# Editing a minibinder against the toxin RelE

Target, the addiction module toxin RelE from Bacillota: MNEYKIEYLQLFKDDLNDIVKYITLKLDNKPAAHKLVNEVQKKIELLKTNPEIYQYYDFIKPLKKQYRYFIVGNYIVFYGVDKKMKVVSIYRILYNKTNMNNAIK

Starting binder, 86 residues: MSVEEELKEFMDVANELLERTLSGIPPSSEKDVRLRKKLRKLLKKLLKAQREGELSEEMMKGFIKVLGILRIVFGKDFDKIMEEAQ

The two are predicted to dock like this:
């Protein structure tokens, strides 16, 4: 078994809790909150055996860390892979909605 | 300051805010408040320059890339920030 350990940063847990509260309470849409959590979990499960399946985020300039990412609905999840320790660290889940109305000319 | 210099500064500020955001530094920290204010000011200036045709094709590519970063940094507030800057 060549599986990676998944480690969730406290920041990610806080992010997700805030998002679930927002969708459930402010938007009154508990089913959507459940769907988001399930879809995030499914993508993270893939990382146990395929940790490098998702691409690096293309930053303007190099950061101190390189971040891989995936998208679920209106949210982006950042993670990193430590191949030596065989650990995937889930850093953040942040809002990333694309505006379909182009306000730029 | 030239439009080119403003775009460079816009890129630098956005990149710093993104790294701080990913590292978990709260947007309410004194430095982040200042950087976000500076970013909004530069955004307004660059949107004006874009409407007036002052961004070269290369500068426009960089500007659009930074707008992607702003979506992450400002989150749900991004649409309001863009509307207010125009």
């Amino acid at each position: 078994m060549n599986e990676y350990k998944i480690e969730y940063l406290q920041l990610f847990k806080d992010d997700l809790n805030d998002i679930v509260k927002y969708i459930t309470l402010k938007l009154d849409n508990k089913p959507a909150a459940h769907k988001l959590v399930n879809e995030v979990q499914k993508k993270i499960e893939l990382l146990k055996t395929n940790p490098e399946i998702y691409q690096y985020y293309d930053f303007i300039k190099p950061l101190k860390k390189q971040y891989r990412y995936f998208i679920v609905g209106n949210y982006i999840v950042f993670y990193g892979v430590d191949k030596k320790m065989k650990v995937v660290s889930i850093y953040r889940i942040l809002y990333n909605k694309t505006n379909m109305n182009n306000a730029i000319k | 300051m030239s439009v080119e210099e403003e775009l460079k500064e816009f890129m630098d500020v956005a990149n710093e805010l993104l790294e701080r955001t990913l590292s978990g530094i709260p947007p309410s920290s004194e430095k982040d408040v200042r950087l976000r204010k500076k970013l909004r000011k530069l955004l307004k200036k660059l949107l004006k320059a874009q409407r007036e045709g002052e961004l070269s094709e290369e500068m426009m590519k960089g500007f659009i890339k930074v707008l992607g970063i702003l979506r992450i940094v400002f989150g749900k507030d991004f649409d309001k920030i863009m509307e207010e800057a125009q």

The site includes a RelE loop carrying Y57, D58, F59, I60 and K61, strand residues such as F78, L94 and Y95, and helical residues such as I104. The binder meets it mainly with helices 1 and 3.

All structures and outcomes here are predictions, with no affinity measurements behind them. Each design is compared with the reference, the best design so far, which is initially the starting binder.

## K76W

Q: What does tryptophan do in place of the binder's loop residue K76?

A: K76W is predicted to be tolerated, and the reference stays. Lysine lies against RelE's Y22 and Y95. Tryptophan keeps both and reaches the target's Y75, but the extra aromatic contact brings no evident benefit.

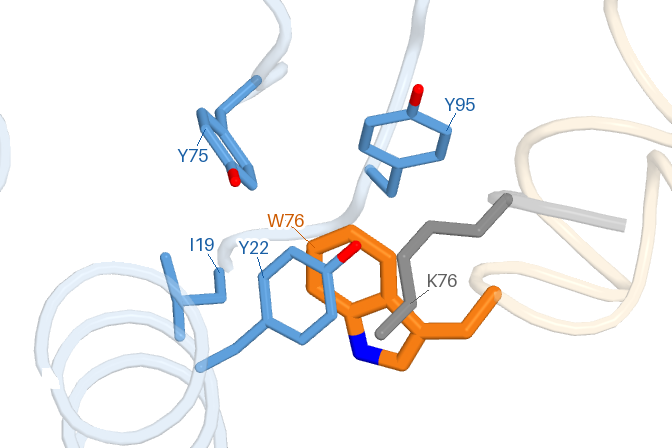
K76W, with the old side chain gray, the new one orange, and RelE's Y22, Y75 and Y95 blue. Each close-up shows one of several predicted models, with close polar atoms joined by dashes; the text follows the consensus of the predictions, so the two can differ.

## G75Y

Q: How does G75Y, in the same loop, fare?

A: The modelled interaction gets weaker, so glycine stays. Glycine only grazes RelE's Y95, whereas tyrosine meets its L94 and hydrogen-bonds to its D18. However, binder I72 loses target Y57 and binder K76 loses target Y22, suggesting that accommodating the ring disturbs its neighbours.

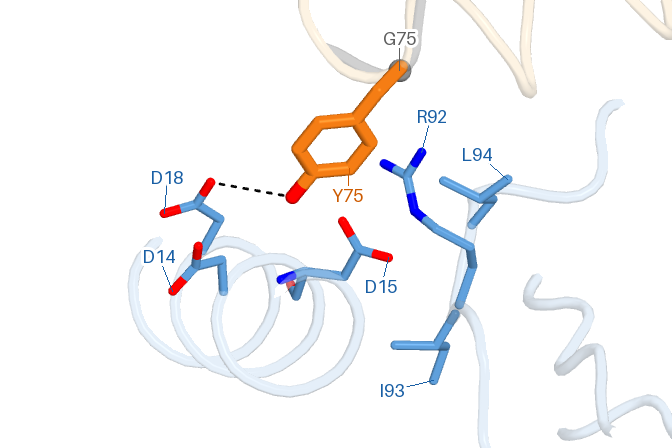
G75Y near RelE's D18 and L94, with the old binder laid onto the new pose.

## I69F

Q: What follows from I69F in helix 3?

A: The modelled interaction is about unchanged, and the edit is dropped. Isoleucine touches RelE's I60, and phenylalanine adds its Y57 and F59. Binder K65 loses its packing against target D58, which may offset that gain.

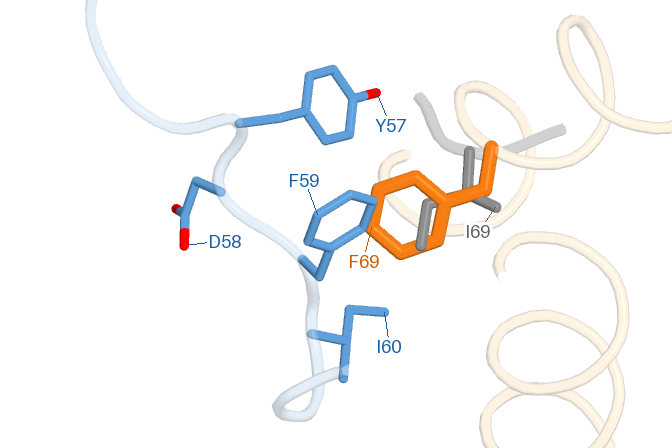
I69F beside RelE's Y57, F59 and I60.

## I69H

Q: And I69H, at the same position?

A: The modelled interaction gets stronger, and this design becomes the reference. Histidine reaches the same residues as phenylalanine, but also hydrogen-bonds to RelE's Y57 and the backbone of its I60. A ring with polar nitrogens probably suits a loop that offers both hydrophobic side chains and backbone partners.

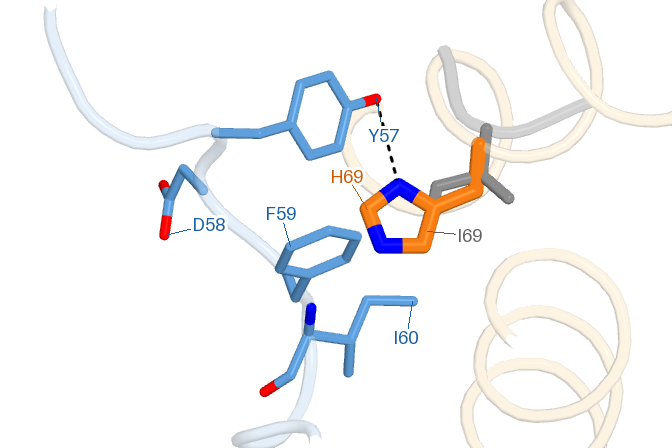
I69H beside RelE's Y57, F59 and I60.

## D79K

Q: What does reversing a charge in helix 4 with D79K do?

A: It is predicted to be advantageous and is carried forward. Neither side chain makes steady contact with RelE, and binder Q86 loses hydrogen bonds to the target backbone at A103 and K105. The contacts do not explain the gain.

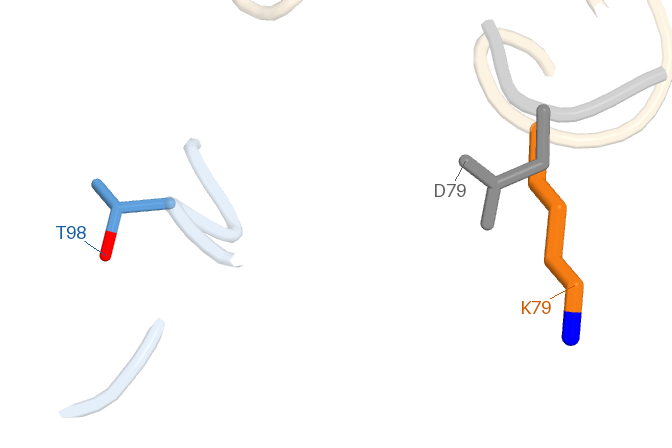
D79K, shown with RelE's T98.

## N15F

Q: How does helix 1 respond to N15F?

A: The modelled interaction gets much weaker, so asparagine stays. It hydrogen-bonds to the backbone of RelE's I60 and K61. Phenylalanine touches both residues and the target's L63, but its ring cannot form those bonds, and the binder shifts. The amide likely holds helix 1 in register with the loop.

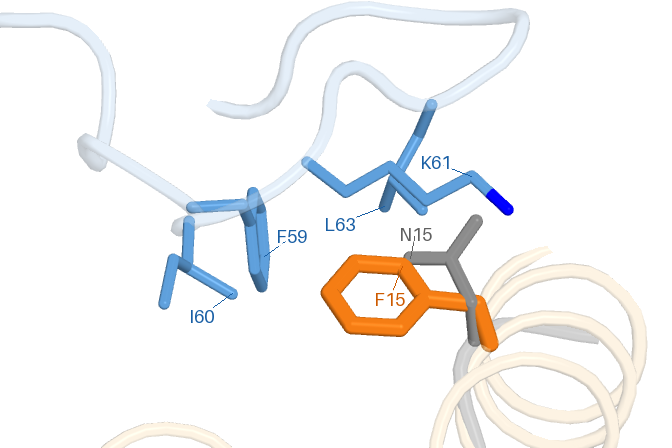
N15F near RelE's I60, K61 and L63, with the old binder laid onto the new pose.

## K76I

Q: What happens with K76I, a branched hydrophobic residue in the binder's loop?

A: It is predicted to be severely damaging and is discarded. Isoleucine retains lysine's contacts with RelE's Y22 and Y95, so the local picture explains little. Elsewhere, binder N15 loses its hold on target I60, which may contribute.

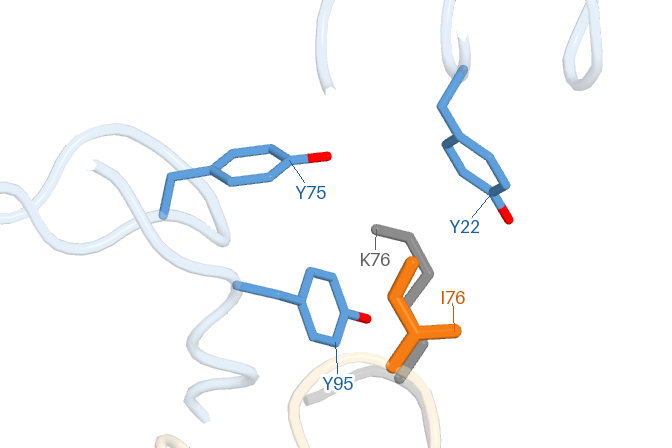
K76I among RelE's Y22, Y75 and Y95.

## M11L

Q: M11L exchanges hydrophobic residues in helix 1. What results?

A: The modelled interaction gets much weaker, and methionine remains. Both side chains rest against RelE's I60, but with leucine, binder N15 loses I60 and binder L18 loses target Y57. Methionine's flexible, unbranched chain may allow a fit that leucine cannot reproduce.

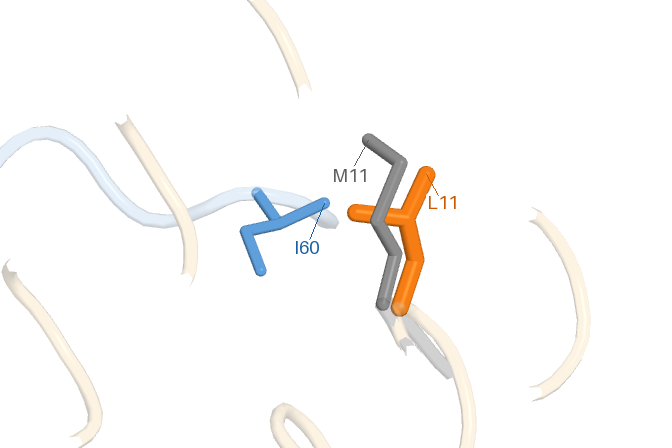
M11L beside RelE's I60.

## L22R

Q: What is the effect of L22R, farther along helix 1?

A: The edit is predicted to be highly damaging, leaving the reference as it is. Leucine nestles among RelE's F59, Y67 and F78. Arginine keeps Y67 but turns to the target's K65 and Y91. The binder shifts, and its D12 loses a salt bridge to target K61. The aromatic cluster probably accommodates a charge poorly.

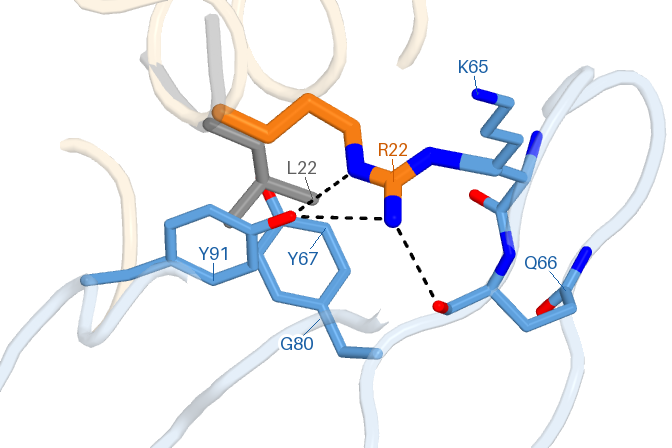
L22R near RelE's K65, Y67 and Y91, with the old binder laid onto the new pose.

## S23E

Q: How does S23E, at the next position, compare?

A: The modelled interaction gets stronger, giving a new reference. Serine only brushes RelE's L11 and R92, and glutamate does likewise while also skimming its Y67. Binder E19 gains a hydrogen bond to the backbone of target K64. That bond, or an acid near basic target residues, may account for the gain.

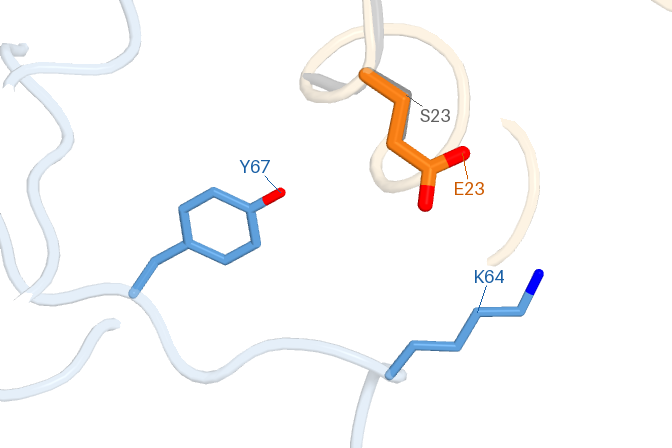
S23E near RelE's K64 and Y67.

## K76P

Q: What does proline do in the binder's loop, as K76P?

A: It is predicted to be tolerated, without displacing the reference. Proline keeps contact with RelE's Y95 and gives up its Y22, suggesting that the latter contact is dispensable.

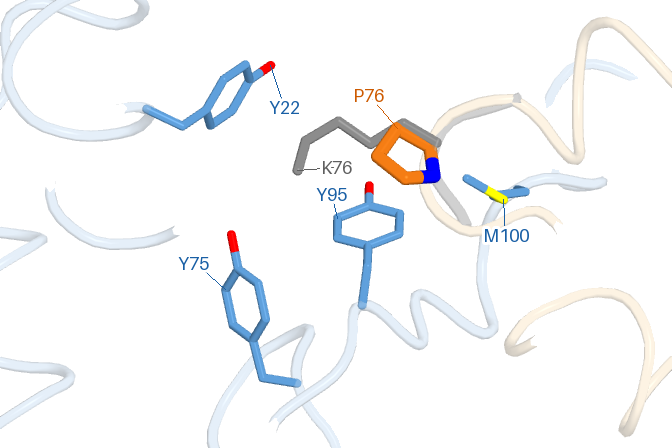
K76P with RelE's Y22, Y75, Y95 and M100.

## V66A

Q: What comes of V66A in helix 3?

A: This edit is predicted to be advantageous and joins the reference. Valine sits against RelE's I60, which alanine scarcely reaches. Since binder M11, N15 and H69 also surround I60, a smaller side chain may let it settle among them, though no new contact confirms this.

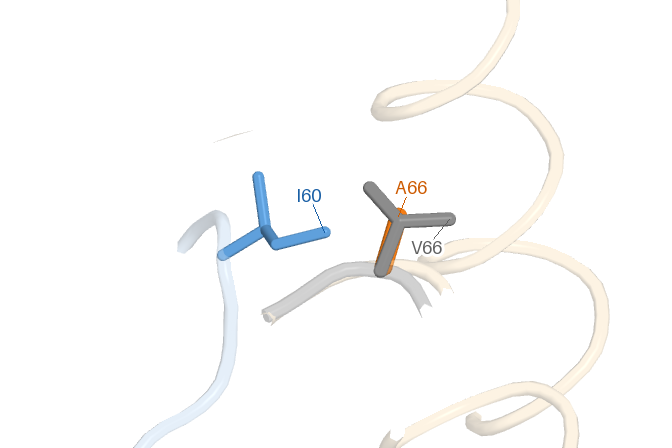
V66A beside RelE's I60.

## M82F

Q: How does M82F in helix 4 fare?

A: The modelled interaction holds about level, so methionine stays. It contacts RelE's I104, and phenylalanine adds the neighbouring A103. Either hydrophobic side chain seems adequate for this patch.

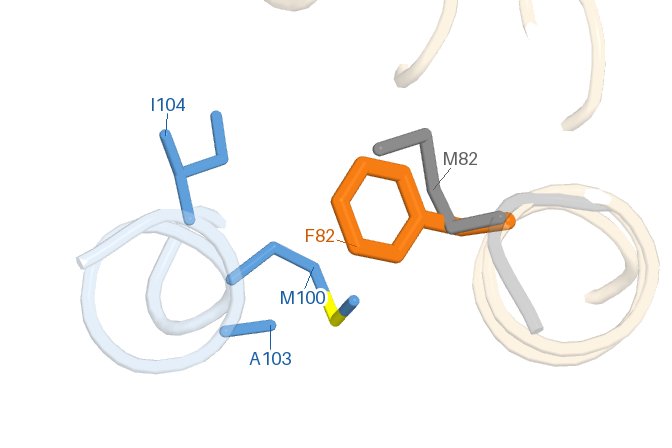
M82F near RelE's M100, A103 and I104.

## K76T

Q: What about K76T, a small polar residue in the binder's loop?

A: Threonine is predicted to be tolerated but is not adopted. It keeps RelE's Y95 and loses its Y22, while binder R71 slips off target T98. Threonine branches near the backbone as isoleucine does, so branching alone is unlikely to explain the K76I result.

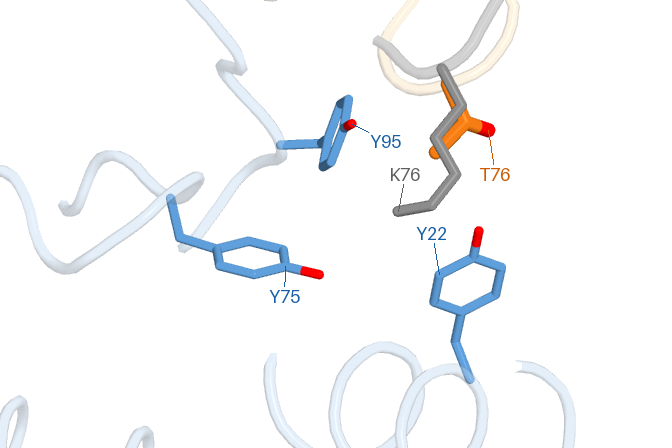
K76T among RelE's Y22, Y75 and Y95.

## E19Q

Q: What happens when E19Q removes a charge from helix 1?

A: The modelled interaction stays much the same, and the reference stands. Glutamine still touches RelE's L63 but lacks glutamate's hydrogen bond to the backbone of its K64. Binder H69 regains a bond to target Y57, possibly compensating.

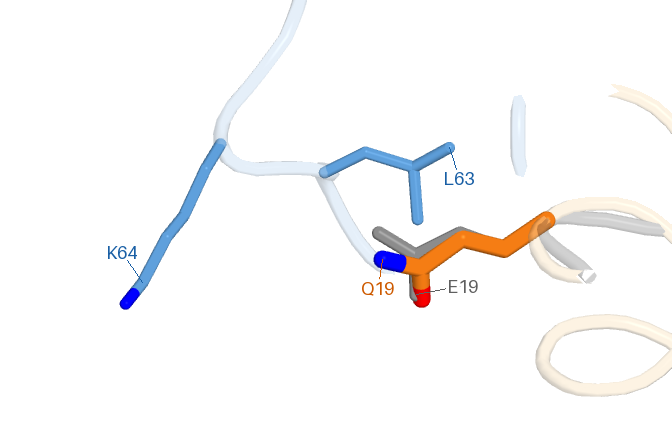
E19Q beside RelE's L63 and K64.

## A66W

Q: How does helix 3 respond to A66W?

A: The modelled interaction gets much weaker, and alanine is retained. Tryptophan makes fuller contact with RelE's I60, but binder M11 and N15 both lose that residue. The large ring probably crowds them away, consistent with alanine outperforming valine.

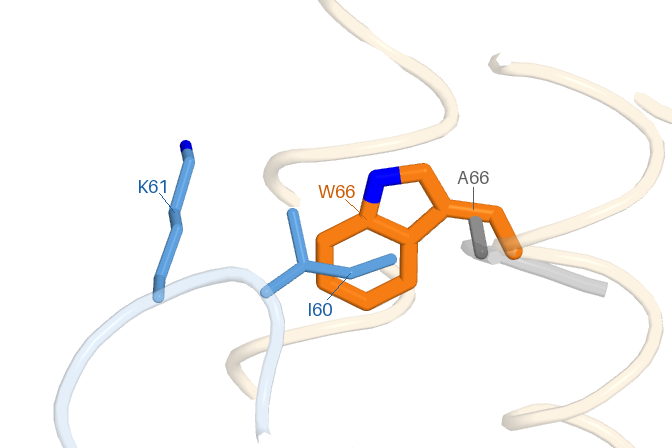
A66W beside RelE's I60 and K61.

## L22Q

Q: What does an uncharged amide do in helix 1, as L22Q?

A: It is predicted to be strongly damaging, so leucine stays. Like arginine, glutamine leaves RelE's F59 and F78 for its K65 and Y91. Despite new hydrogen bonds there, the binder moves and its N15 loses its bonds to the target backbone. Both edits suggest that this position needs hydrophobic packing.

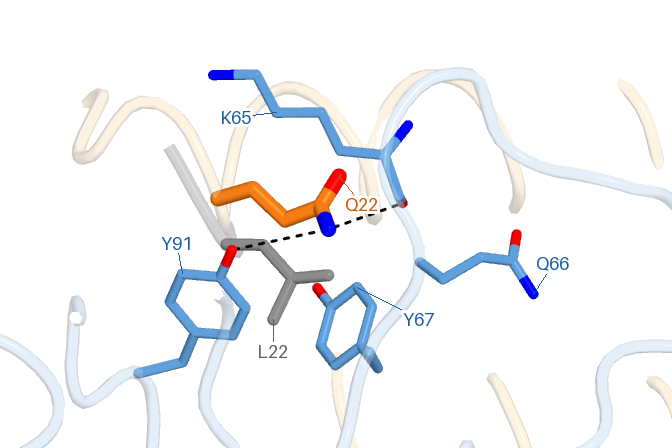
L22Q near RelE's K65, Y67 and Y91, with the old binder laid onto the new pose.

## S23E+V66A+I69H+D79K

The best design overall carries these four edits, and its modelled interaction is much stronger than the starting binder's, with a confidently predicted interface.

Final sequence: MSVEEELKEFMDVANELLERTLEGIPPSSEKDVRLRKKLRKLLKKLLKAQREGELSEEMMKGFIKALGHLRIVFGKDFKKIMEEAQ

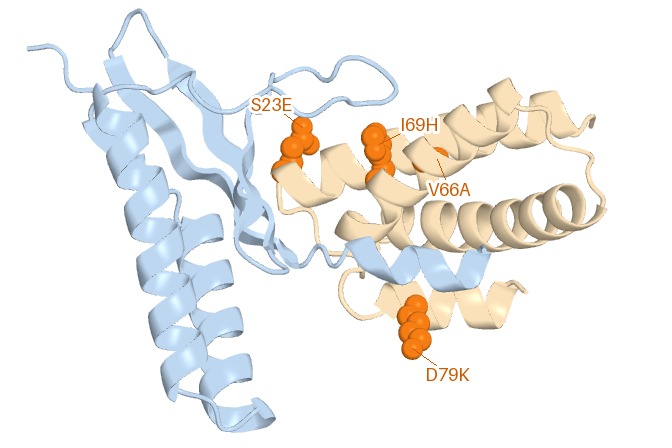
The final complex, with RelE pale blue, the binder pale orange and the side chains that differ from the start as orange spheres.

## What RelE wants from a binder

The predictions favor a close, uncrowded fit around RelE's loop from Y57 to K61. On the binder, that means flexible methionine at 11, asparagine at 15 and histidine at 69 to hydrogen-bond with the loop's backbone, and small alanine at 66. Binder L22 supplies a hydrophobic anchor among the target's F59, Y67 and F78. Binder D12 and K65 form salt bridges and I72 adds packing, though no edit tests them.

At the margins, the predictions favor binder E23 and K79, for less certain reasons. They disfavor arginine or glutamine at binder position 22, bulky rings at 15, 66 or 75, leucine at 11 and isoleucine at the otherwise permissive 76. Extra contact alone is a poor guide: every edit predicted to be severely damaging also costs binder N15 its hydrogen bond to RelE's I60.